# Mutating a minibinder against a phage head-tail adapter protein

A lone histidine sits among acidic and aliphatic side chains at the largely helical binding site on this target, a phage head-tail adapter protein from Peptoniphilus. All structures here are computer models, and every effect on binding is predicted from them rather than measured.

Target sequence: MTIFETVKELIFIDQEITASQEKLLNTIVDLTTKKLLSKLQDKEVPEQLEHIVIEVSIIRYNRLGSEGMSKESQDGRSIEFNNNDFKDFEDEIADYLNGLNKNTHKSRVRFL

Starting binder: SPDDEEELKEMKFIIRKGLRIVARIANNGGFRDVLNDPETIRLKRQLKDAIRRLRRLYERTGNSMLYRMQNVARYLLRRLNRAQ

Predicted starting complex, target first:
């Protein structure tokens, strides 16, 4: 099961989606994934951070719906997203990156 | 199994409700009235239960979507707890 499938199942619980909706959601998940990977400087989304891609993708999909995005808008222009969509996750991303550094020292528990 | 599918559907609805409420808090500057609402208190209990049920289903099936949903539920619960 992919991150995309999880996002789809949370937005469209037991619903069929159109090809247009599926294409848009795939684009959102792809762009959100690439943005997170850029912040991590990594090739793969770590399993513990996959929820960030899922949650940001859902936020972005729902925002487009509330703004009245149409098929013509999807077909006729670039989709651009605000980097602020990751703001609520910045501390968790930073903690993950700091945890990578601390893994080289995890055998050294100094205050226990 | 049909029982597992119905249980998963219930947990999807709980997670979607949590996503909606957390998004409203984020968009409206963290409405304190939403955090004290009995619906929010029930949602916290539902999310705790959903995390446990998703873990059980994941352990039985190996379906990675269940693990991902479990982590979304954990994040939502953390957001609701921190906002208090």

The 84-residue binder meets the target through helix 1 (positions 9 to 26 here) and helix 4 (64 to 79). Each step mutates the parent sequence, the best binder so far. Three-letter names denote target residues unless marked as the binder's.

## Step 1

Phenylalanine 13 to methionine, arginine 16 to glutamate and leucine 19 to tryptophan alter helix 1. The first two originally touch Ile13, the arginine also hydrogen-bonds to the Ile11 backbone, and the leucine meets Ile58. Should the binder carry these mutations, its predicted affinity falls sharply. No reliable pose emerges, leaving the cause unresolved.

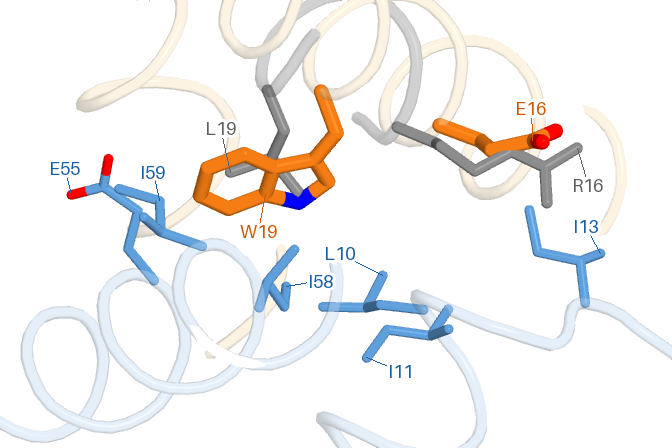
Leucine 19 to tryptophan and arginine 16 to glutamate near Ile11, Ile13 and Ile58, with old side chains gray, new ones orange and target residues blue. Here and below, any dashes link polar atoms that lie close in one sampled model; a bond that most other predictions lack is treated as absent in the text.

## Step 2

Phenylalanine 13 to aspartate and arginine 16 to leucine change two neighbors of Ile13, while arginine 78 to proline replaces Glu92's salt-bridge partner. This variant is predicted to be a much weaker binder than the parent. Aspartate only grazes Ile13, leucine cannot bond to the backbone, and proline makes no lasting contact and may distort helix 4.

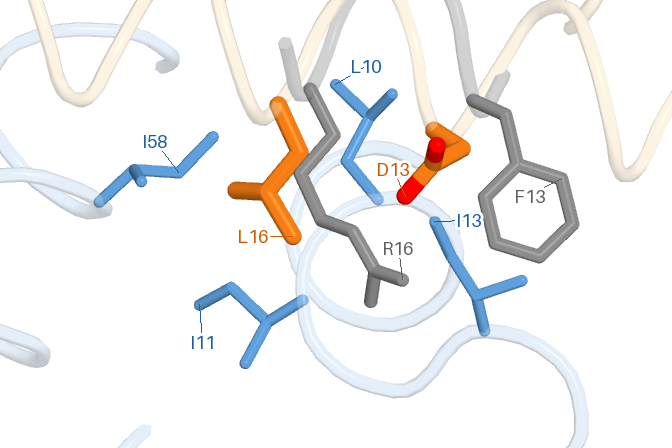
Arginine 16 to leucine and phenylalanine 13 to aspartate near Ile11 and Ile13.

## Step 3

Arginine 68 to glutamine changes a residue that bonds to the Met1 backbone, pairs with Glu50 and touches Thr2, Ile3, Thr6 and Ile54. Grafting it onto the parent greatly improves the predicted grip, and the variant becomes the parent. Glutamine hydrogen-bonds to Thr6 and Glu50 and still lies against Ile54. A shorter, neutral amide probably fits this partly nonpolar niche better, despite forfeiting the salt bridge.

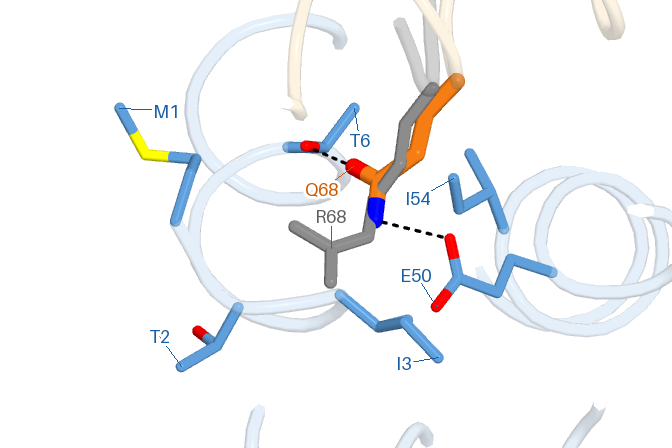
Arginine 68 to glutamine among Thr6, Glu50 and Ile54.

## Step 4

Arginine 16 to glutamine, leucine 19 to histidine and tyrosine 67 to lysine replace contacts with Ile11 and Ile13, Glu55 and Ile58, and Glu47, respectively. This binder is predicted to bind more strongly, and all three mutations are carried forward. Glutamine bonds to the backbones of both Leu10 and Ile11, histidine adds a hydrogen bond to Glu55, and lysine finds no steady partner. The added bonds plausibly help, though no mutation is tested alone.

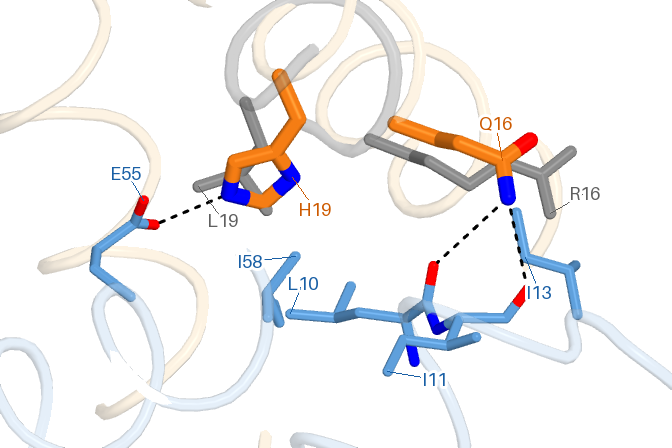
Arginine 16 to glutamine and leucine 19 to histidine near Leu10, Ile11, Glu55 and Ile58.

## Step 5

Methionine 65 to tyrosine, tyrosine 75 to serine and arginine 79 to proline alter helix 4. The methionine touches Glu5, Thr6 and Glu9, tyrosine 75 spans Glu55, Asp88 and Phe89, and the arginine pairs with Asp88. The binder ends up binding much worse in the model. The new tyrosine meets Met1 and Thr6, and serine bonds to Glu55. Proline loses the salt bridge and may disrupt the helix.

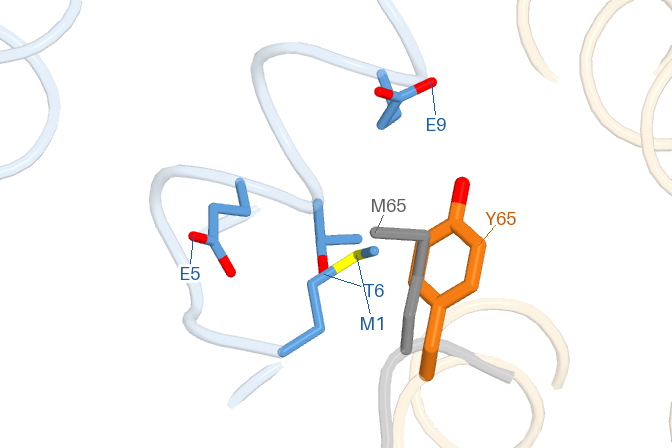
Methionine 65 to tyrosine beside Met1, Glu5, Thr6 and Glu9.

## Step 6

Glutamine 16 to lysine, histidine 19 to alanine and arginine 79 to phenylalanine change the polar partners of the Leu10 and Ile11 backbones, Glu55 and Asp88. With these mutations, predicted affinity drops steeply. Lysine bonds only to Ile11, alanine merely brushes Ile58 and Asn62, and phenylalanine touches Asp88 without complementing its charge. The three lost polar links may together explain the drop.

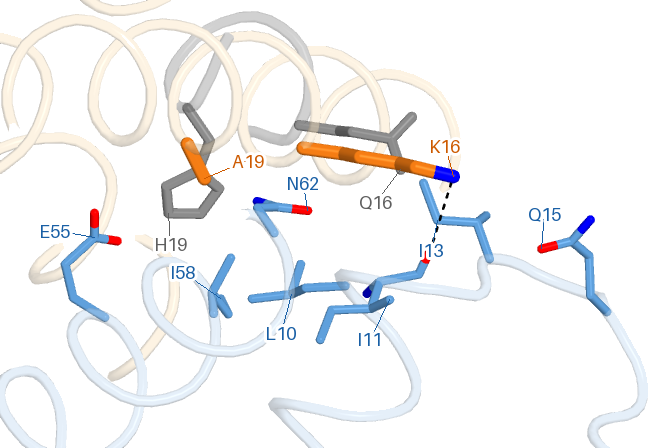
Glutamine 16 to lysine and histidine 19 to alanine near Leu10, Ile11, Glu55 and Ile58.

## Step 7

Alanine 26 to serine affects a residue with no persistent target contact. Set against the parent, the variant is predicted to be a roughly equivalent binder and is not kept. Serine likewise engages nothing on the target.

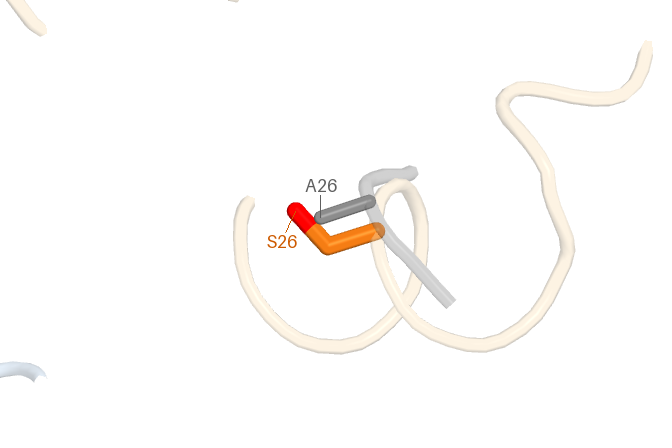
Alanine 26 to serine, with no target residue close enough to draw.

## Step 8

Isoleucine 15 to leucine, glutamine 16 to glutamate and arginine 78 to proline alter a contact with Leu10, the two backbone bonds, and a faint contact with His51 and Glu92. Introducing them greatly loosens the predicted grip. Leucine still meets Leu10, but glutamate loses both bonds, probably because a carboxylate cannot donate to backbone carbonyls. Proline may again strain helix 4.

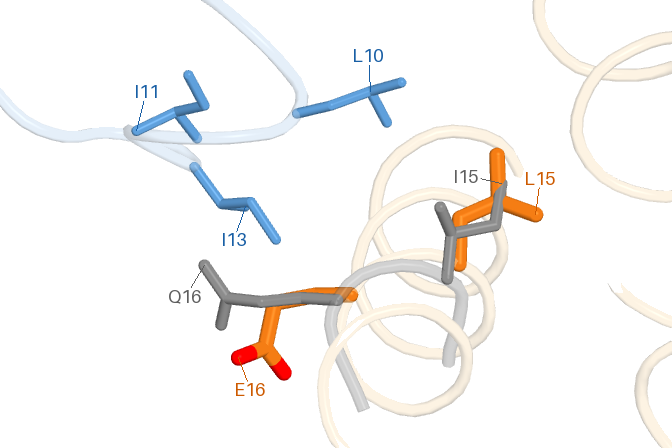
Glutamine 16 to glutamate and isoleucine 15 to leucine beside Leu10, Ile11 and Ile13.

## Step 9

Lysine 12 to asparagine, phenylalanine 13 to leucine and tyrosine 75 to histidine come next. The lysine pairs with Glu9 and touches Leu10 and Ile13, the phenylalanine touches Ile13, and the tyrosine bonds to Asp88. This binder is predicted to bind far more weakly. Its placement is uncertain, so contacts offer no explanation.

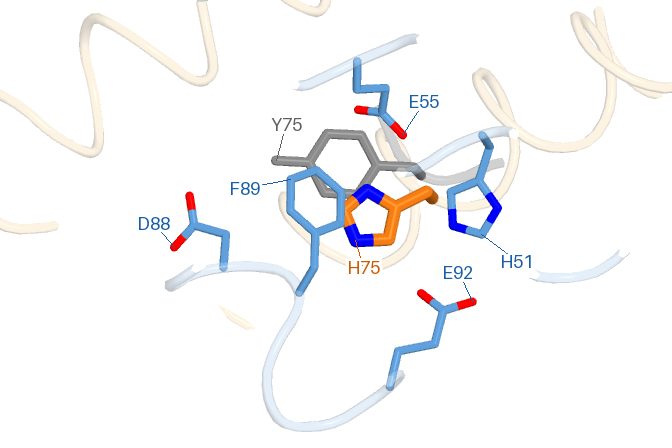
Tyrosine 75 to histidine near Glu55, Asp88 and Phe89.

## Step 10

Lysine 12 to glutamine and glutamine 16 to glycine replace the partners of Glu9 and the adjoining backbone, while leucine 76 to phenylalanine enlarges a residue grazing Glu55. Predicted binding ends up much worse, with no dependable pose. Losing both a positive charge and an amide from helix 1 could contribute.

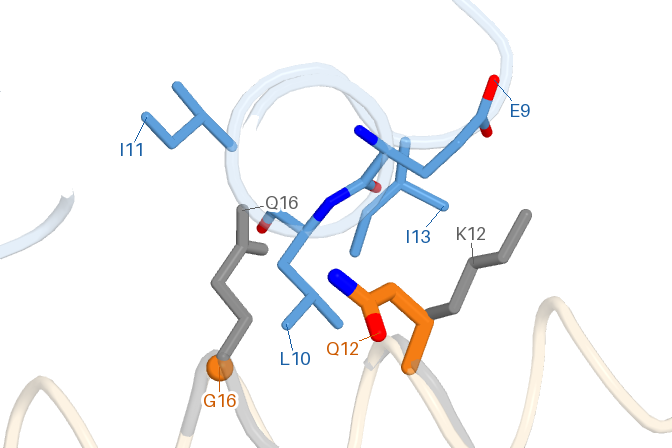
Lysine 12 to glutamine and glutamine 16 to glycine, overlaid on the parent's pose near Glu9, Leu10 and Ile11.

## Step 11

Glutamine 68 to asparagine shortens the partner of Thr6 and Glu50. Valine 72 to arginine changes a contact with His51 and Ile54, and arginine 78 to tyrosine a faint one with His51 and Glu92. Should the binder carry all three, its predicted affinity falls markedly. The complex cannot be modelled confidently, though asparagine might fall short and arginine might crowd the valine's space.

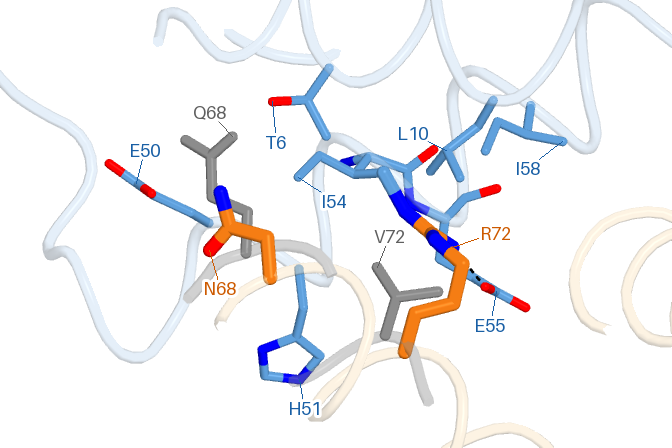
Glutamine 68 to asparagine and valine 72 to arginine near Thr6, Glu50, His51 and Ile54.

## Step 12

Phenylalanine 13 to arginine replaces a ring resting on Ile13. The variant is predicted to be about equivalent to the parent, which stays. Arginine hardly reaches Ile13, suggesting that the ring contributes little.

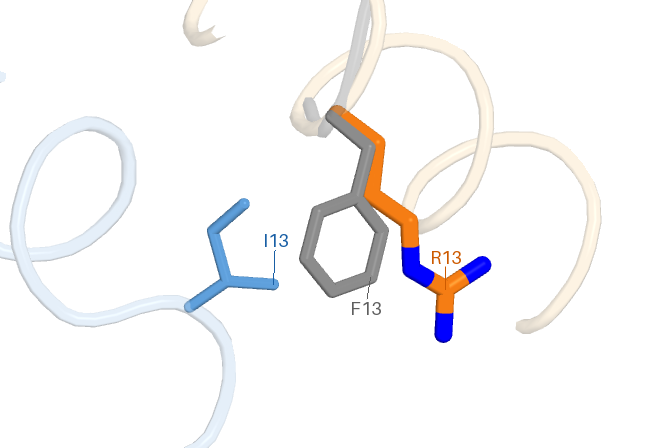
Phenylalanine 13 to arginine beside Ile13.

## Step 13

Histidine 19 to tyrosine, valine 72 to threonine and arginine 79 to tyrosine alter contacts with Glu55 and Ile58, His51 and Ile54, and Asp88. Grafting them onto the parent severely weakens the predicted grip. Without a trustworthy pose, the loss cannot be traced to particular contacts.

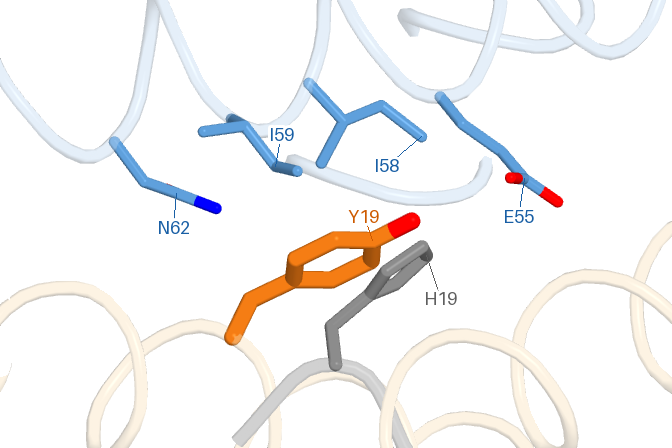
Histidine 19 to tyrosine near Glu55, Ile58, Ile59 and Asn62.

## Step 14

Lysine 9 to arginine and arginine 79 to methionine change the salt-bridge partners of Asp14 and Asp88, while tyrosine 75 to arginine replaces the ring against Glu55, Asp88 and Phe89. This binder is predicted to bind much more weakly. The new arginines retain their predecessors' neighbors, but methionine scarcely touches Asp88, and glutamine 16 loses its Leu10 bond. The missing salt bridge is one likely contributor.

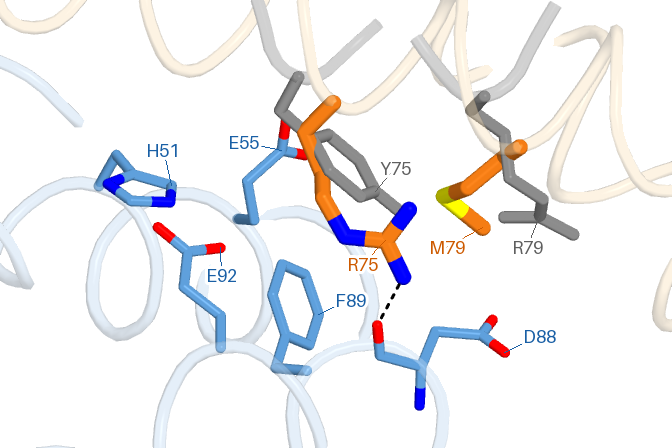
Tyrosine 75 to arginine and arginine 79 to methionine near Glu55, Asp88 and Phe89.

## Step 15

Asparagine 71 to methionine changes a residue lying against His51. The binder is predicted to bind about as well as before, and the mutation is not kept. Methionine preserves that contact, and lysine 67 pairs with Glu47 without evident benefit.

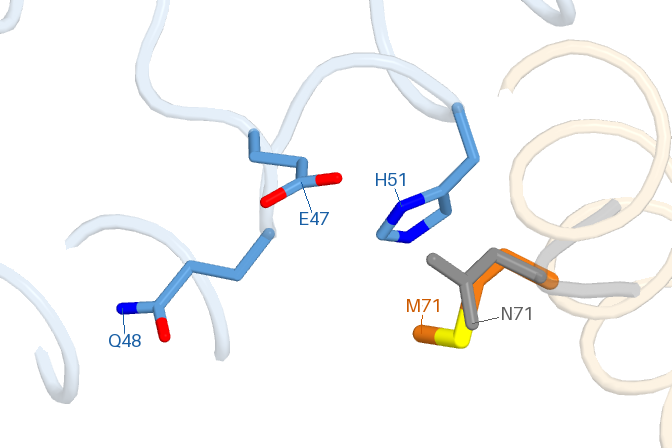
Asparagine 71 to methionine near Glu47 and His51.

## Step 16

Serine 64 to glutamate and leucine 76 to tyrosine change residues that graze Thr2 and Glu55, while tyrosine 75 to serine removes the ring bonded to Asp88. With this set, predicted affinity rises, and the variant becomes the parent. Serine touches His51 and bonds to Glu55, against which the new tyrosine rests. Histidine 19 shifts from Glu55 to Ile59 and Asn62, and lysine 12 also pairs with Asp14. These gains may outweigh the new glutamate's like charge near Glu47. Serine 75 also appears in step 5, so any benefit seems to depend on its company.

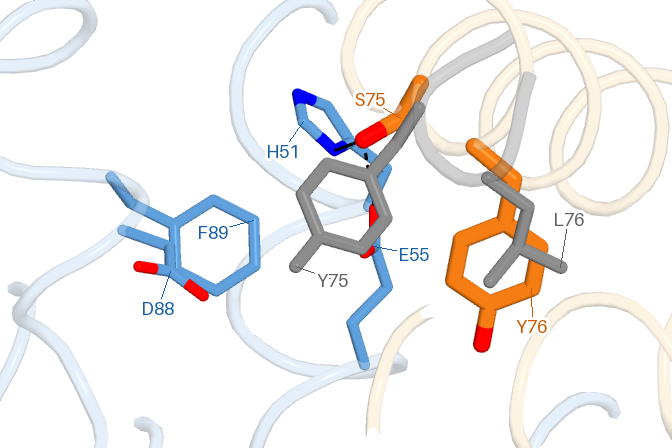
Tyrosine 75 to serine and leucine 76 to tyrosine near His51, Glu55, Asp88 and Phe89.

## Step 17

Methionine 65 to histidine replaces a contact with Thr6 and Glu9. The variant is a roughly equivalent binder by prediction and is not adopted. Histidine bonds to Thr6 and the Thr2 backbone, perhaps only offsetting the methionine's lost packing.

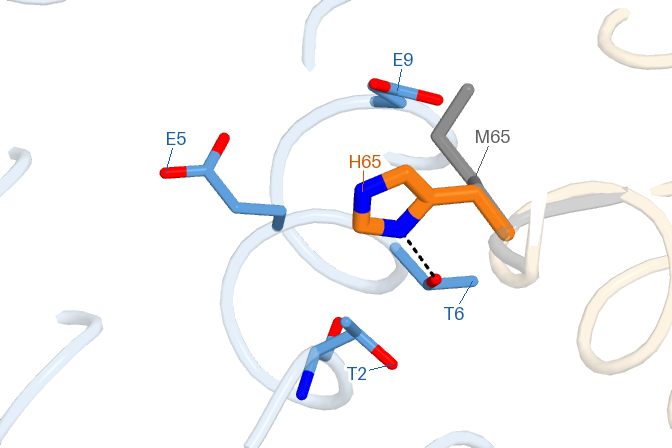
Methionine 65 to histidine among Thr2, Glu5, Thr6 and Glu9.

## What the predictions favor

The best design combines the mutations of steps 3, 4 and 16. Its modelled interface is confident, and it is predicted to bind far better than the starting binder.

Final binder: SPDDEEELKEMKFIIQKGHRIVARIANNGGFRDVLNDPETIRLKRQLKDAIRRLRRLYERTGNEMLKQMQNVARSYLRRLNRAQ

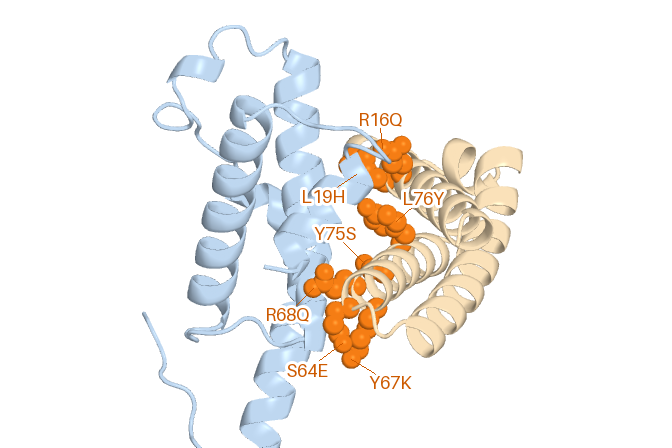
The final complex, with the target pale blue, the binder pale orange and side chains that differ from the start as orange spheres.

The clearest predicted preference is for glutamine at binder position 68, bonding to Thr6 and Glu50. Evidence from combined mutations also favors glutamine 16 against the Leu10 and Ile11 backbones, histidine 19 near Ile58 and Asn62, and serine 75 with tyrosine 76 around Glu55. Nonpolar residues at 15, 69 and 72 cover Leu10 and Ile54, while lysine 12 and arginine 79 complement the acidic groups. Positions 13, 26, 65 and 71 each tolerate the one mutation tested alone.

The predictions argue against proline in helix 4, glutamate at 16, and loss of the positive charge at 12 or 79, although each appears only alongside other mutations.